Side-chain recognition between a minibinder and a DUF6985 protein

A phenylalanine in a loop, followed closely by a histidine, a glycine and two acidic residues, marked the site examined on this target, a DUF6985 domain-containing protein from Gammaproteobacteria. Its partner was a 66-residue minibinder. All structures and effects on binding described here are a prediction model's estimates, presumably reasonable but never measured.

Target sequence: MELIRNLDDANMGEVYWRLYRRYISLFIENEADDAYAWRCARALDELDDAVIERLCAASLRYRAARLERLGESAEEVAPARGVLERIEPGELIVPDPEQGDEAVIHLSLNCEWDREHGMEWIVRGGEVLYVGPFHGEDPWRDFTVKEPWNYA

Starting binder: FNVKLYARQAYAYYLNKFKGVVAEEANKPGGPEIIKEKYEELREELEKRIGRILEKDEEEKEEEEQ

Modelled complex:
Amino acid sequence: MELIRNLDDANMGEVYWRLYRRYISLFIENEADDAYAWRCARALDELDDAVIERLCAASLRYRAARLERLGESAEEVAPARGVLERIEPGELIVPDPEQGDEAVIHLSLNCEWDREHGMEWIVRGGEVLYVGPFHGEDPWRDFTVKEPWNYA
Amino acid sequence: FNVKLYARQAYAYYLNKFKGVVAEEANKPGGPEIIKEKYEELREELEKRIGRILEKDEEEKEEEEQ
Repeated sequence: MELIRNLDDANMGEVYWRLYRRYISLFIENEADDAYAWRCARALDELDDAVIERLCAASLRYRAARLERLGESAEEVAPARGVLERIEPGELIVPDPEQGDEAVIHLSLNCEWDREHGMEWIVRGGEVLYVGPFHGEDPWRDFTVKEPWNYA
Repeated sequence: FNVKLYARQAYAYYLNKFKGVVAEEANKPGGPEIIKEKYEELREELEKRIGRILEKDEEEKEEEEQ
């Protein structure tokens, strides 16, 4: 099985995401070479259950906050992993590397509770750094001071 | 396929990258030239991504009609 396939001359292709058992879109920034893209694809493939559980829990916090602002009630999602059925994976973004060859998982997604903005996930080193509306966050910035819209 | 969402996400991504370039380069010698060059690069990348997003939208519509 190839993790990355159909890579074109615009640095776009497909990457296999084991969690969803399918290929999703892949975008590779201009300064990221194929070897680095492969490192990020491998990091996605190797996401462990603990990180996935944290991503799901954070996604539910985002959902709860969005629905509360809209004055809407929400169907309970339990266990937290059930939220994956309400998320549509979009794209893995391979950024220009800025910390040596350290891999990053940077995802854009659609979700039921905010179809205008969708959702963004950023994971580095097994650490969930950002979960929230898609803003095009810099995956290399310092996330230790969290904005109110970062539910990680 | 939510073409509007994916186009907005692509636009937001490159807008944020460009804001970062301006913040880094605006006060350096040669900054305006670097900013212009990076803007042109980011614009070209965005146009390619929008094109691919539109192609995927067309592919999804064809599959729905079948």

That phenylalanine, the target's F134, lay against the binder's first helix, which also met the target loop from E116 to G118 and the acidic E29. The second helix faced the target's M12 and F27, along with the carboxylates of D8 and E91. Each design was made from the current lead and compared with it, beginning with the starting binder.

1. The substitution Y13->K, in the first helix, was neither favored nor disfavored by the calculation. Tyrosine had hydrogen-bonded to the target's E29 and rested against I93, H106, F134 and G136. Lysine gave up I93 but kept the other neighbors, forming a salt bridge with E29 and a hydrogen bond to the backbone of E137. Its charge and long aliphatic stem probably made up for the lost ring. The lead kept tyrosine.

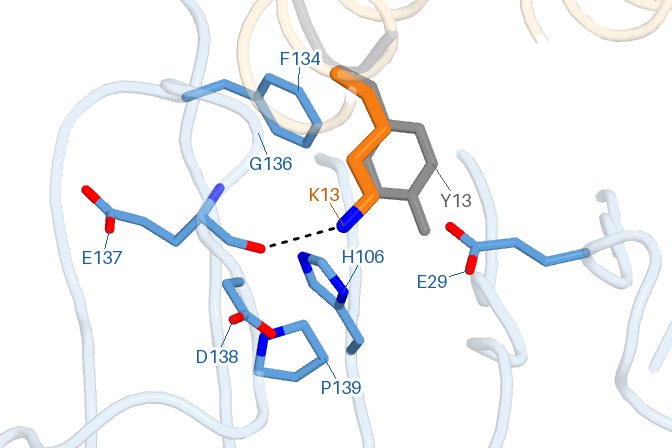
Y13->K near target residues E29, H106, F134 and E137, with the old side chain in gray, the new one in orange and the target's residues in blue. These views use one predicted model apiece and draw its polar contacts as dashes; a bond that most other predictions lack is treated as absent in the text.

2. The calculation disfavored L5->H, near the start of the first helix. Leucine had nestled against the target's N110, H117 and G118, whereas the histidine design could not be placed reliably. A flat, polar ring may have fitted this spot less well than a branched hydrocarbon.

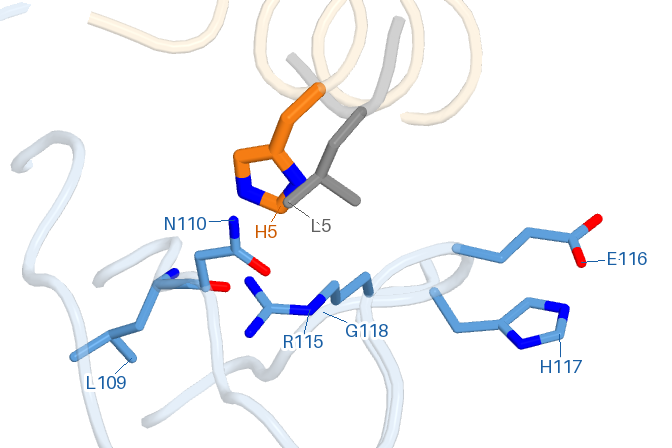
L5->H beside the target's N110, H117 and G118.

3. Y6->I left the prediction essentially unchanged and was not adopted. Tyrosine at this first-helix position had touched the target's G90, and isoleucine reached E91 as well. Elsewhere, the binder's Q9 gained a hydrogen bond to the target's S108, while its L5 lost touch with the target's H117. These and other small shifts apparently balanced out.

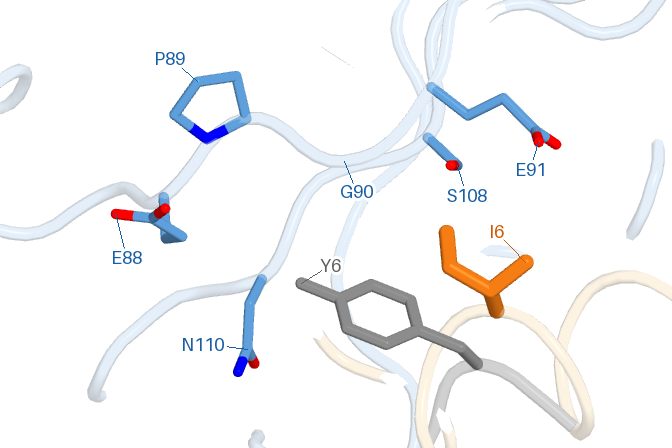
Y6->I with the target's G90, E91, S108 and N110.

4. R49->E, a charge reversal in the second helix, was disfavored by the calculation. Arginine had lain across the target's M12 and F27 and formed a salt bridge with E91. No dependable binding geometry emerged for glutamate, which would presumably have repelled E91 and covered less of the nonpolar surface.

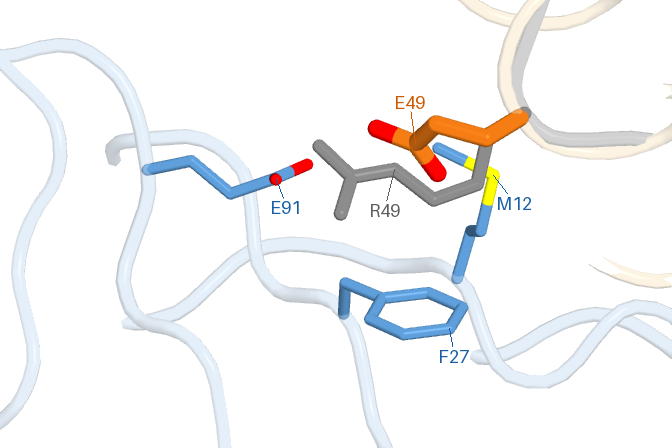
R49->E, overlaid on the current lead's pose, with the target's M12, F27 and E91.

5. The calculation was indifferent to Y6->W. The larger ring kept the contact with the target's G90 and extended to L109 and N110, while the binder's Y14 parted from the target's F27. Position 6 thus accepted bulky side chains of several shapes, but wider contact brought no predicted benefit, and tyrosine stayed.

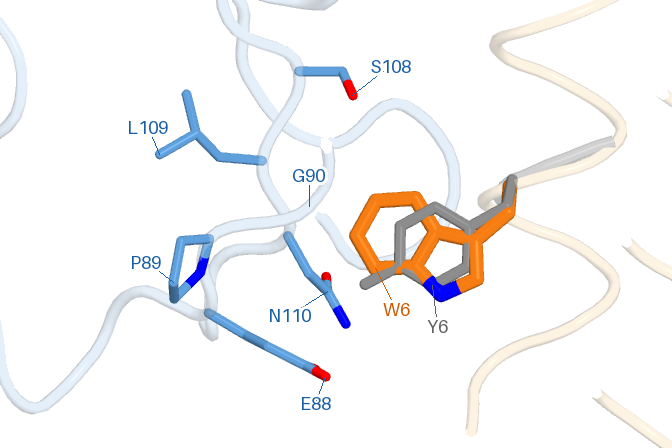
Y6->W next to the target's G90, L109 and N110.

6. With K48->T, in the second helix, the design came out level with the current lead and was set aside. Lysine had leaned on the target's A10, whereas the shorter threonine only grazed that residue and M12. The original contact seemed to contribute little.

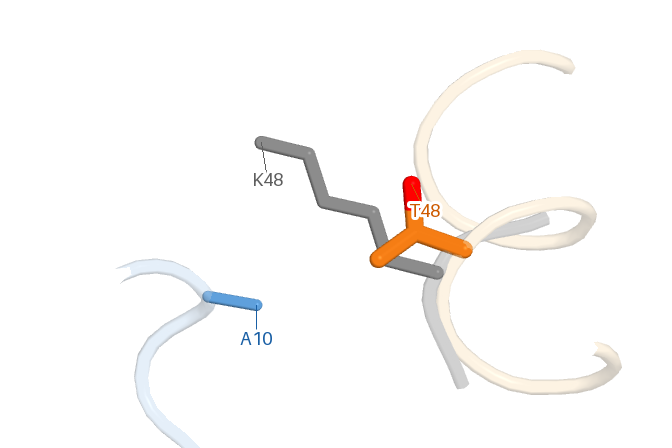
K48->T and the target's A10.

7. Y13->D was disfavored by the calculation. The tyrosine's hydrogen bond to the target's E29 and its packing around I93 and F134 gave way to an uncertain placement. Since lysine had been tolerated here, loss of the ring alone was an unlikely cause. Aspartate was probably too short to reach the same surface, and it brought a negative charge toward E29.

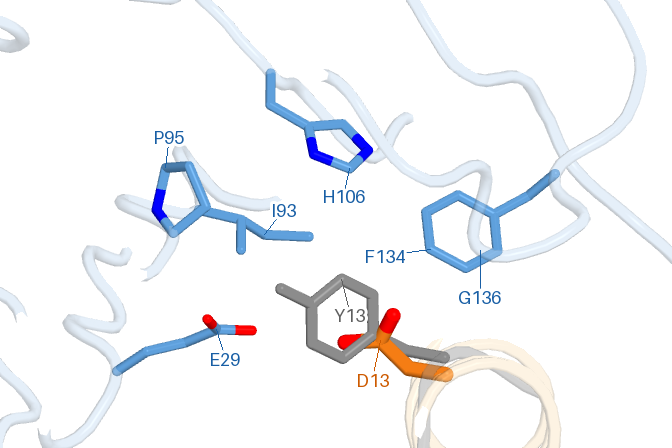
Y13->D, superimposed on the current lead's pose, among the target's E29, I93, H106 and F134.

8. The calculation disfavored L5->K. Leucine's fit against the target's N110, H117 and G118 was replaced by no well-defined arrangement. Together with the histidine result, this suggested a need for a nonpolar side chain, perhaps because a polar group would have to shed water here without finding a partner.

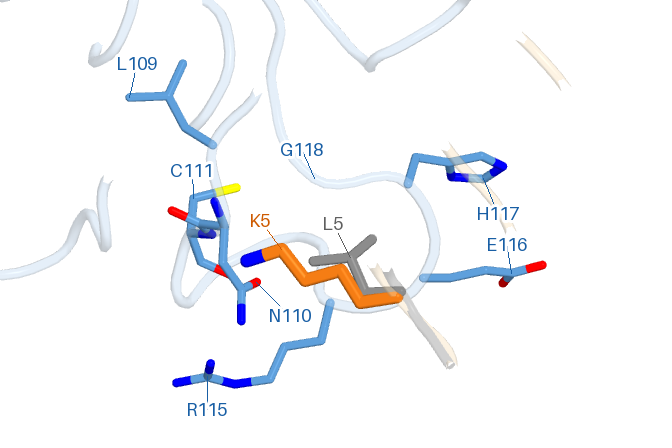
L5->K, laid onto the current lead's pose, with the target's N110, E116, H117 and G118.

9. E65->A, at the far end of the second helix, made no appreciable difference to the calculation. Neither side chain had a lasting contact with the target. The salt bridge between the binder's R52 and the target's D8 disappeared without evident cost, and the lead was unchanged.

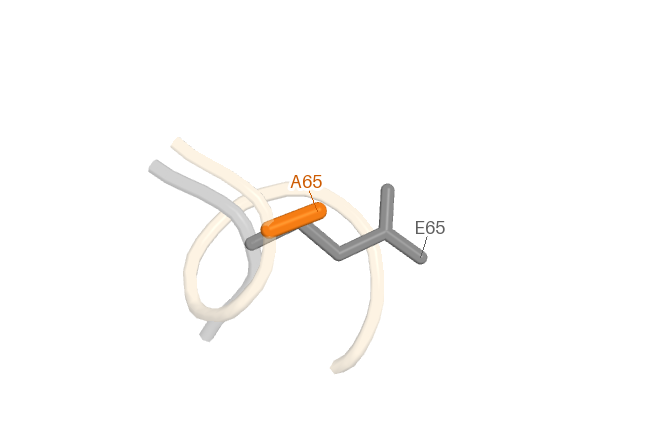
E65->A, with no target residue near enough to be drawn.

10. P32->A was favored by the calculation, and this design became the current lead. Neither residue engaged the target from this position early in the second helix. The contacts did not explain the gain, since the binder's N16 lost its packing against the target's G136 and its K56 lost a hydrogen bond to the target's S25. Replacing a rigid proline may have let the helices settle differently.

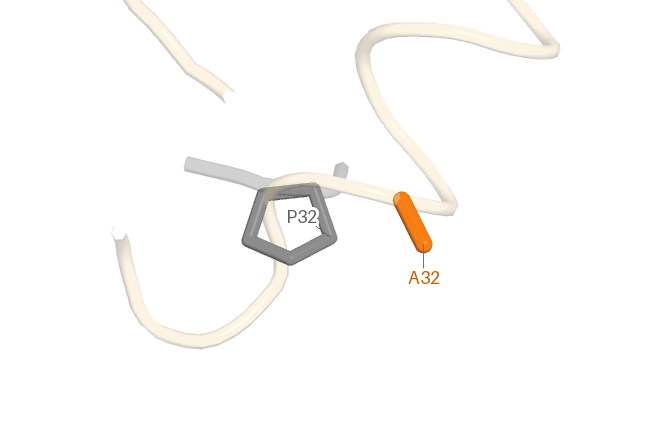
P32->A in the binder, with no target residue within drawing distance.

11. Repeated on the lead carrying A32, L5->K was strongly disfavored by the calculation. Leucine had still been seated against the target's N110, H117 and G118, and the lysine design again lacked a trustworthy orientation. The apparent need for a nonpolar side chain therefore held in both backgrounds.

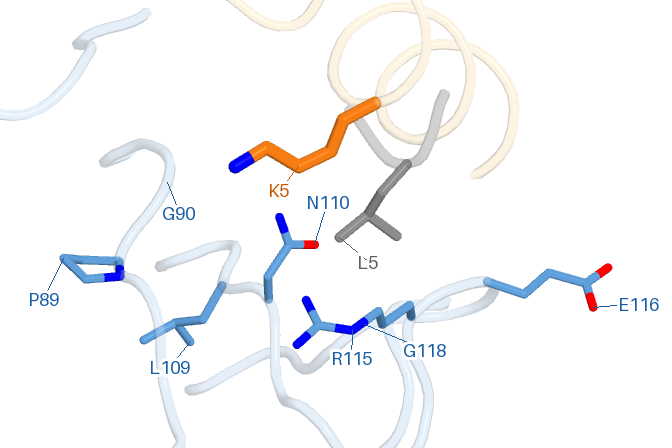
L5->K near the target's L109, N110, E116 and G118.

12. The calculation showed no preference for or against A7->I, in the first helix. Neither alanine nor isoleucine made sustained contact with the target, although the binder's N16 regained its packing against the target's G136. The added bulk was tolerated but not carried forward.

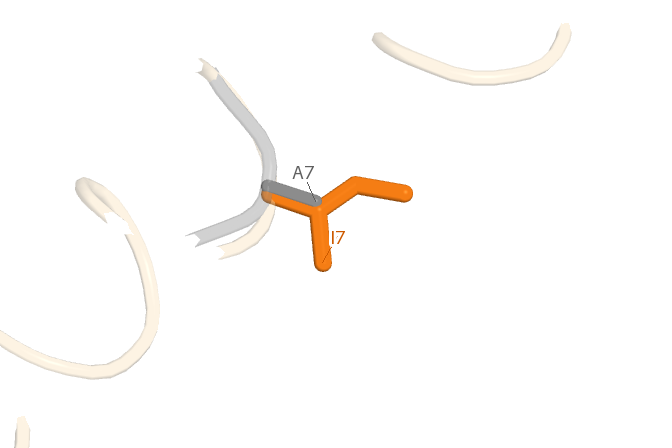
A7->I, with no target residue close enough to appear.

13. Made together, N16->D in the first helix and R52->M in the second were strongly disfavored by the calculation. N16 had hydrogen-bonded to the backbone of the target's G136, and R52 had paired with the target's D8 while lying against M12. The new complex could not be modelled with confidence. Both substitutions made the binder more negative opposite acidic loops, a plausible liability, but their effects could not be separated.

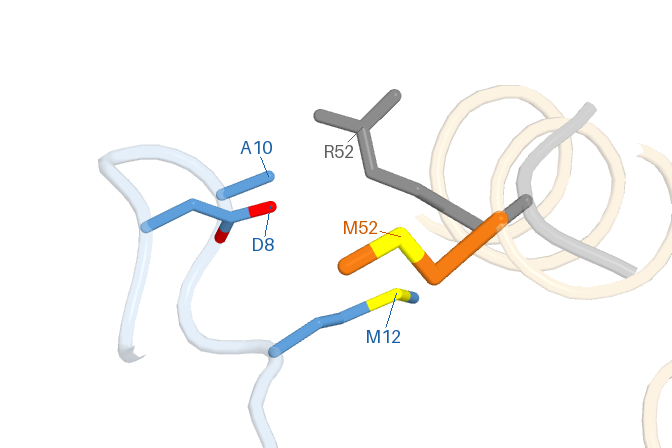
R52->M with the target's D8, A10 and M12.

14. The calculation strongly favored A10->V in the binder's first helix, and it joined A32 in the current lead. Like alanine, valine made no persistent contact with the target. However, the binder's Y6 now touched and hydrogen-bonded to the target's E91, and its K48 bonded to the backbone of the target's D9. The larger side chain may have filled space within the binder and so positioned the interface residues better.

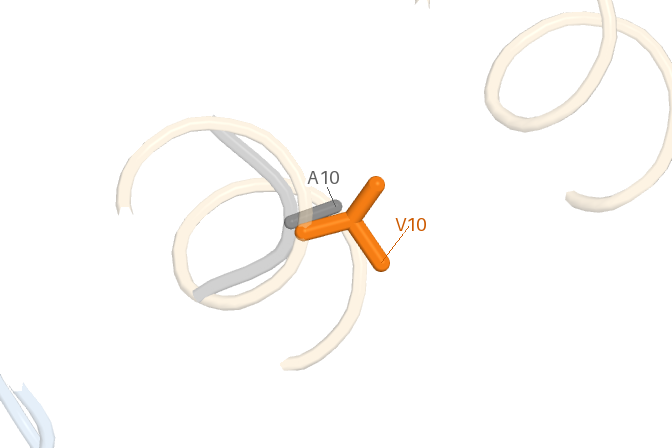
The binder's A10->V, with no target residue near enough to show.

15. The pair Y13->F and E58->R was favored by the calculation, and both passed into the current lead. Phenylalanine lost the hydrogen bond to the target's E29 but packed against that residue and F27, while retaining I93 and F134. Position 58, in the second helix, had no stable target contact before or after. A less polar ring may have suited this patch, or added positive charge may have suited the acidic target, but neither substitution was tested alone.

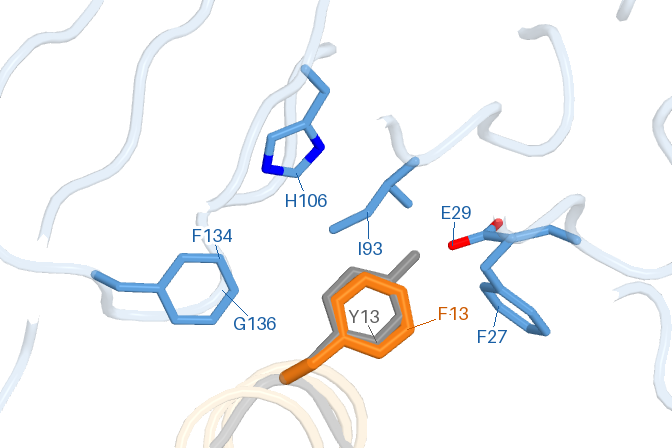
Y13->F among the target's F27, E29, I93 and F134.

16. L54->E proved neutral in the calculation and was not retained. This second-helix position stayed clear of the target with either side chain. An added negative charge was thus acceptable here, which suggested that the earlier trouble with acidic residues depended on where they sat.

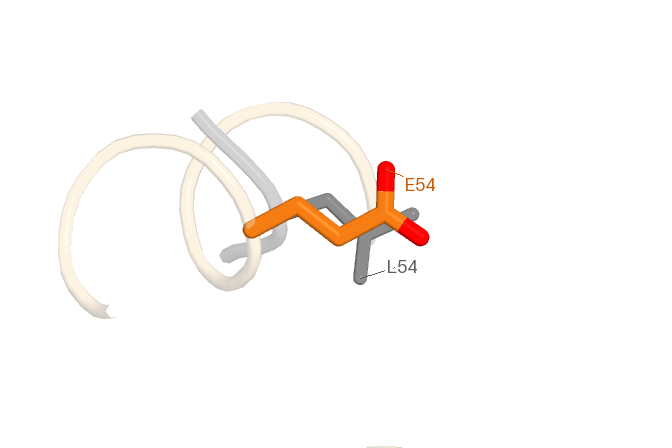
L54->E, with no target residue in drawing range.

17. K17->N, in the first helix, was strongly disfavored by the calculation. Lysine had formed a salt bridge with the target's E29, and the asparagine design found no convincing position on the target. A short, neutral amide could not supply that charge pairing, which may have mattered all the more because the binder's F13 offered E29 no hydrogen bond.

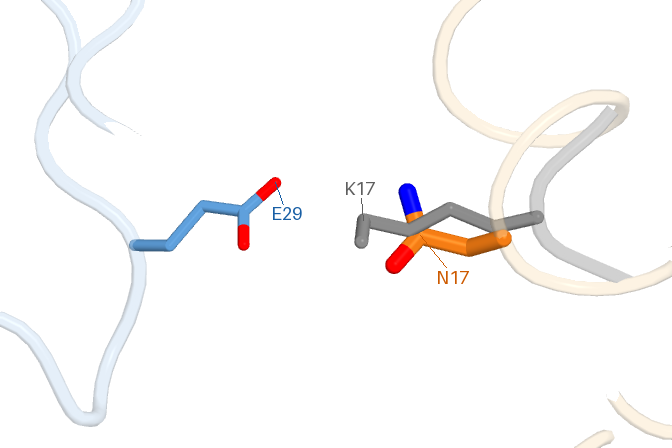
K17->N, overlaid on the current lead's pose, opposite the target's E29.

18. The calculation disfavored the combination of N16->R and R52->K. Asparagine had fitted against the target's G136 and bonded to its backbone, whereas arginine merely brushed H135, G136 and E137. Lysine at 52 preserved the contacts with the target's D8 and M12 but lost a salt bridge to D9, perhaps for lack of arginine's broad guanidinium group. Either loss could have been responsible, and extra positive charge did not compensate.

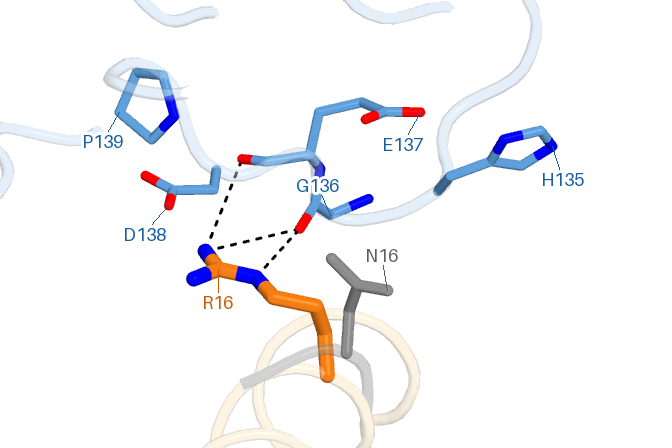
N16->R alongside the target's H135, G136 and E137.

19. R8->P was strongly disfavored by the calculation. Arginine had hydrogen-bonded to the backbone of the target's E116, while proline held no regular contact. The binder's L5 also came away from the target's H117, and its F13 from the target's F134. Proline lacks the backbone amide hydrogen that a helix uses, so distortion of the first helix could account for these wider losses.

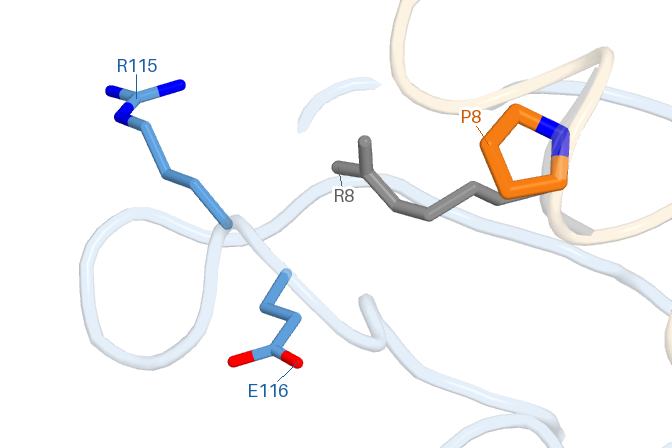
R8->P beside the target's R115 and E116.

The best design overall was design 15, which carried A10->V, Y13->F, P32->A and E58->R. The calculation strongly favored it over the starting binder, and its interface was predicted with confidence.

Final binder: FNVKLYARQVYAFYLNKFKGVVAEEANKPGGAEIIKEKYEELREELEKRIGRILEKDREEKEEEEQ

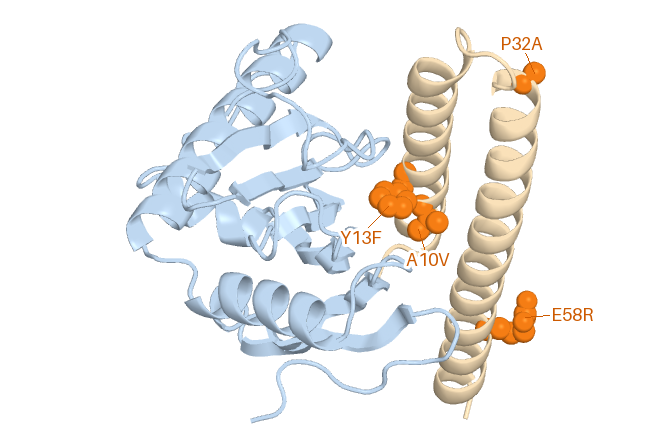
The whole final complex, with the target in pale blue, the binder in pale orange and the side chains that differ from the start as orange spheres.

Against this target, the predictions favored an unbroken first helix with nonpolar side chains set among specific polar contacts. Leucine at binder position 5 fitted the target's N110, H117 and G118. Position 13 called for a side chain able to reach the target's F134, with phenylalanine in the best design and tyrosine or lysine serving about equally at the start. The binder's R8, Q9 and N16 hydrogen-bonded to the target backbone, although Q9 was never varied and N16 was changed only alongside R52. Lysine at 17 supplied the positive charge for the target's E29.

On the second helix, the predictions favored keeping arginine at 49, where it covered the target's M12 and F27 and paired with E91, and less certainly at 52, opposite the target's D8 and D9. Valine at binder position 10 and alanine at 32 helped without steady target contact, while positions 6, 7, 48, 54 and 65 tolerated the substitutions tried. The choices to avoid, by these predictions, were polar or charged residues at 5, acidic residues at 13 or 49, a short neutral side chain at 17, and proline at 8.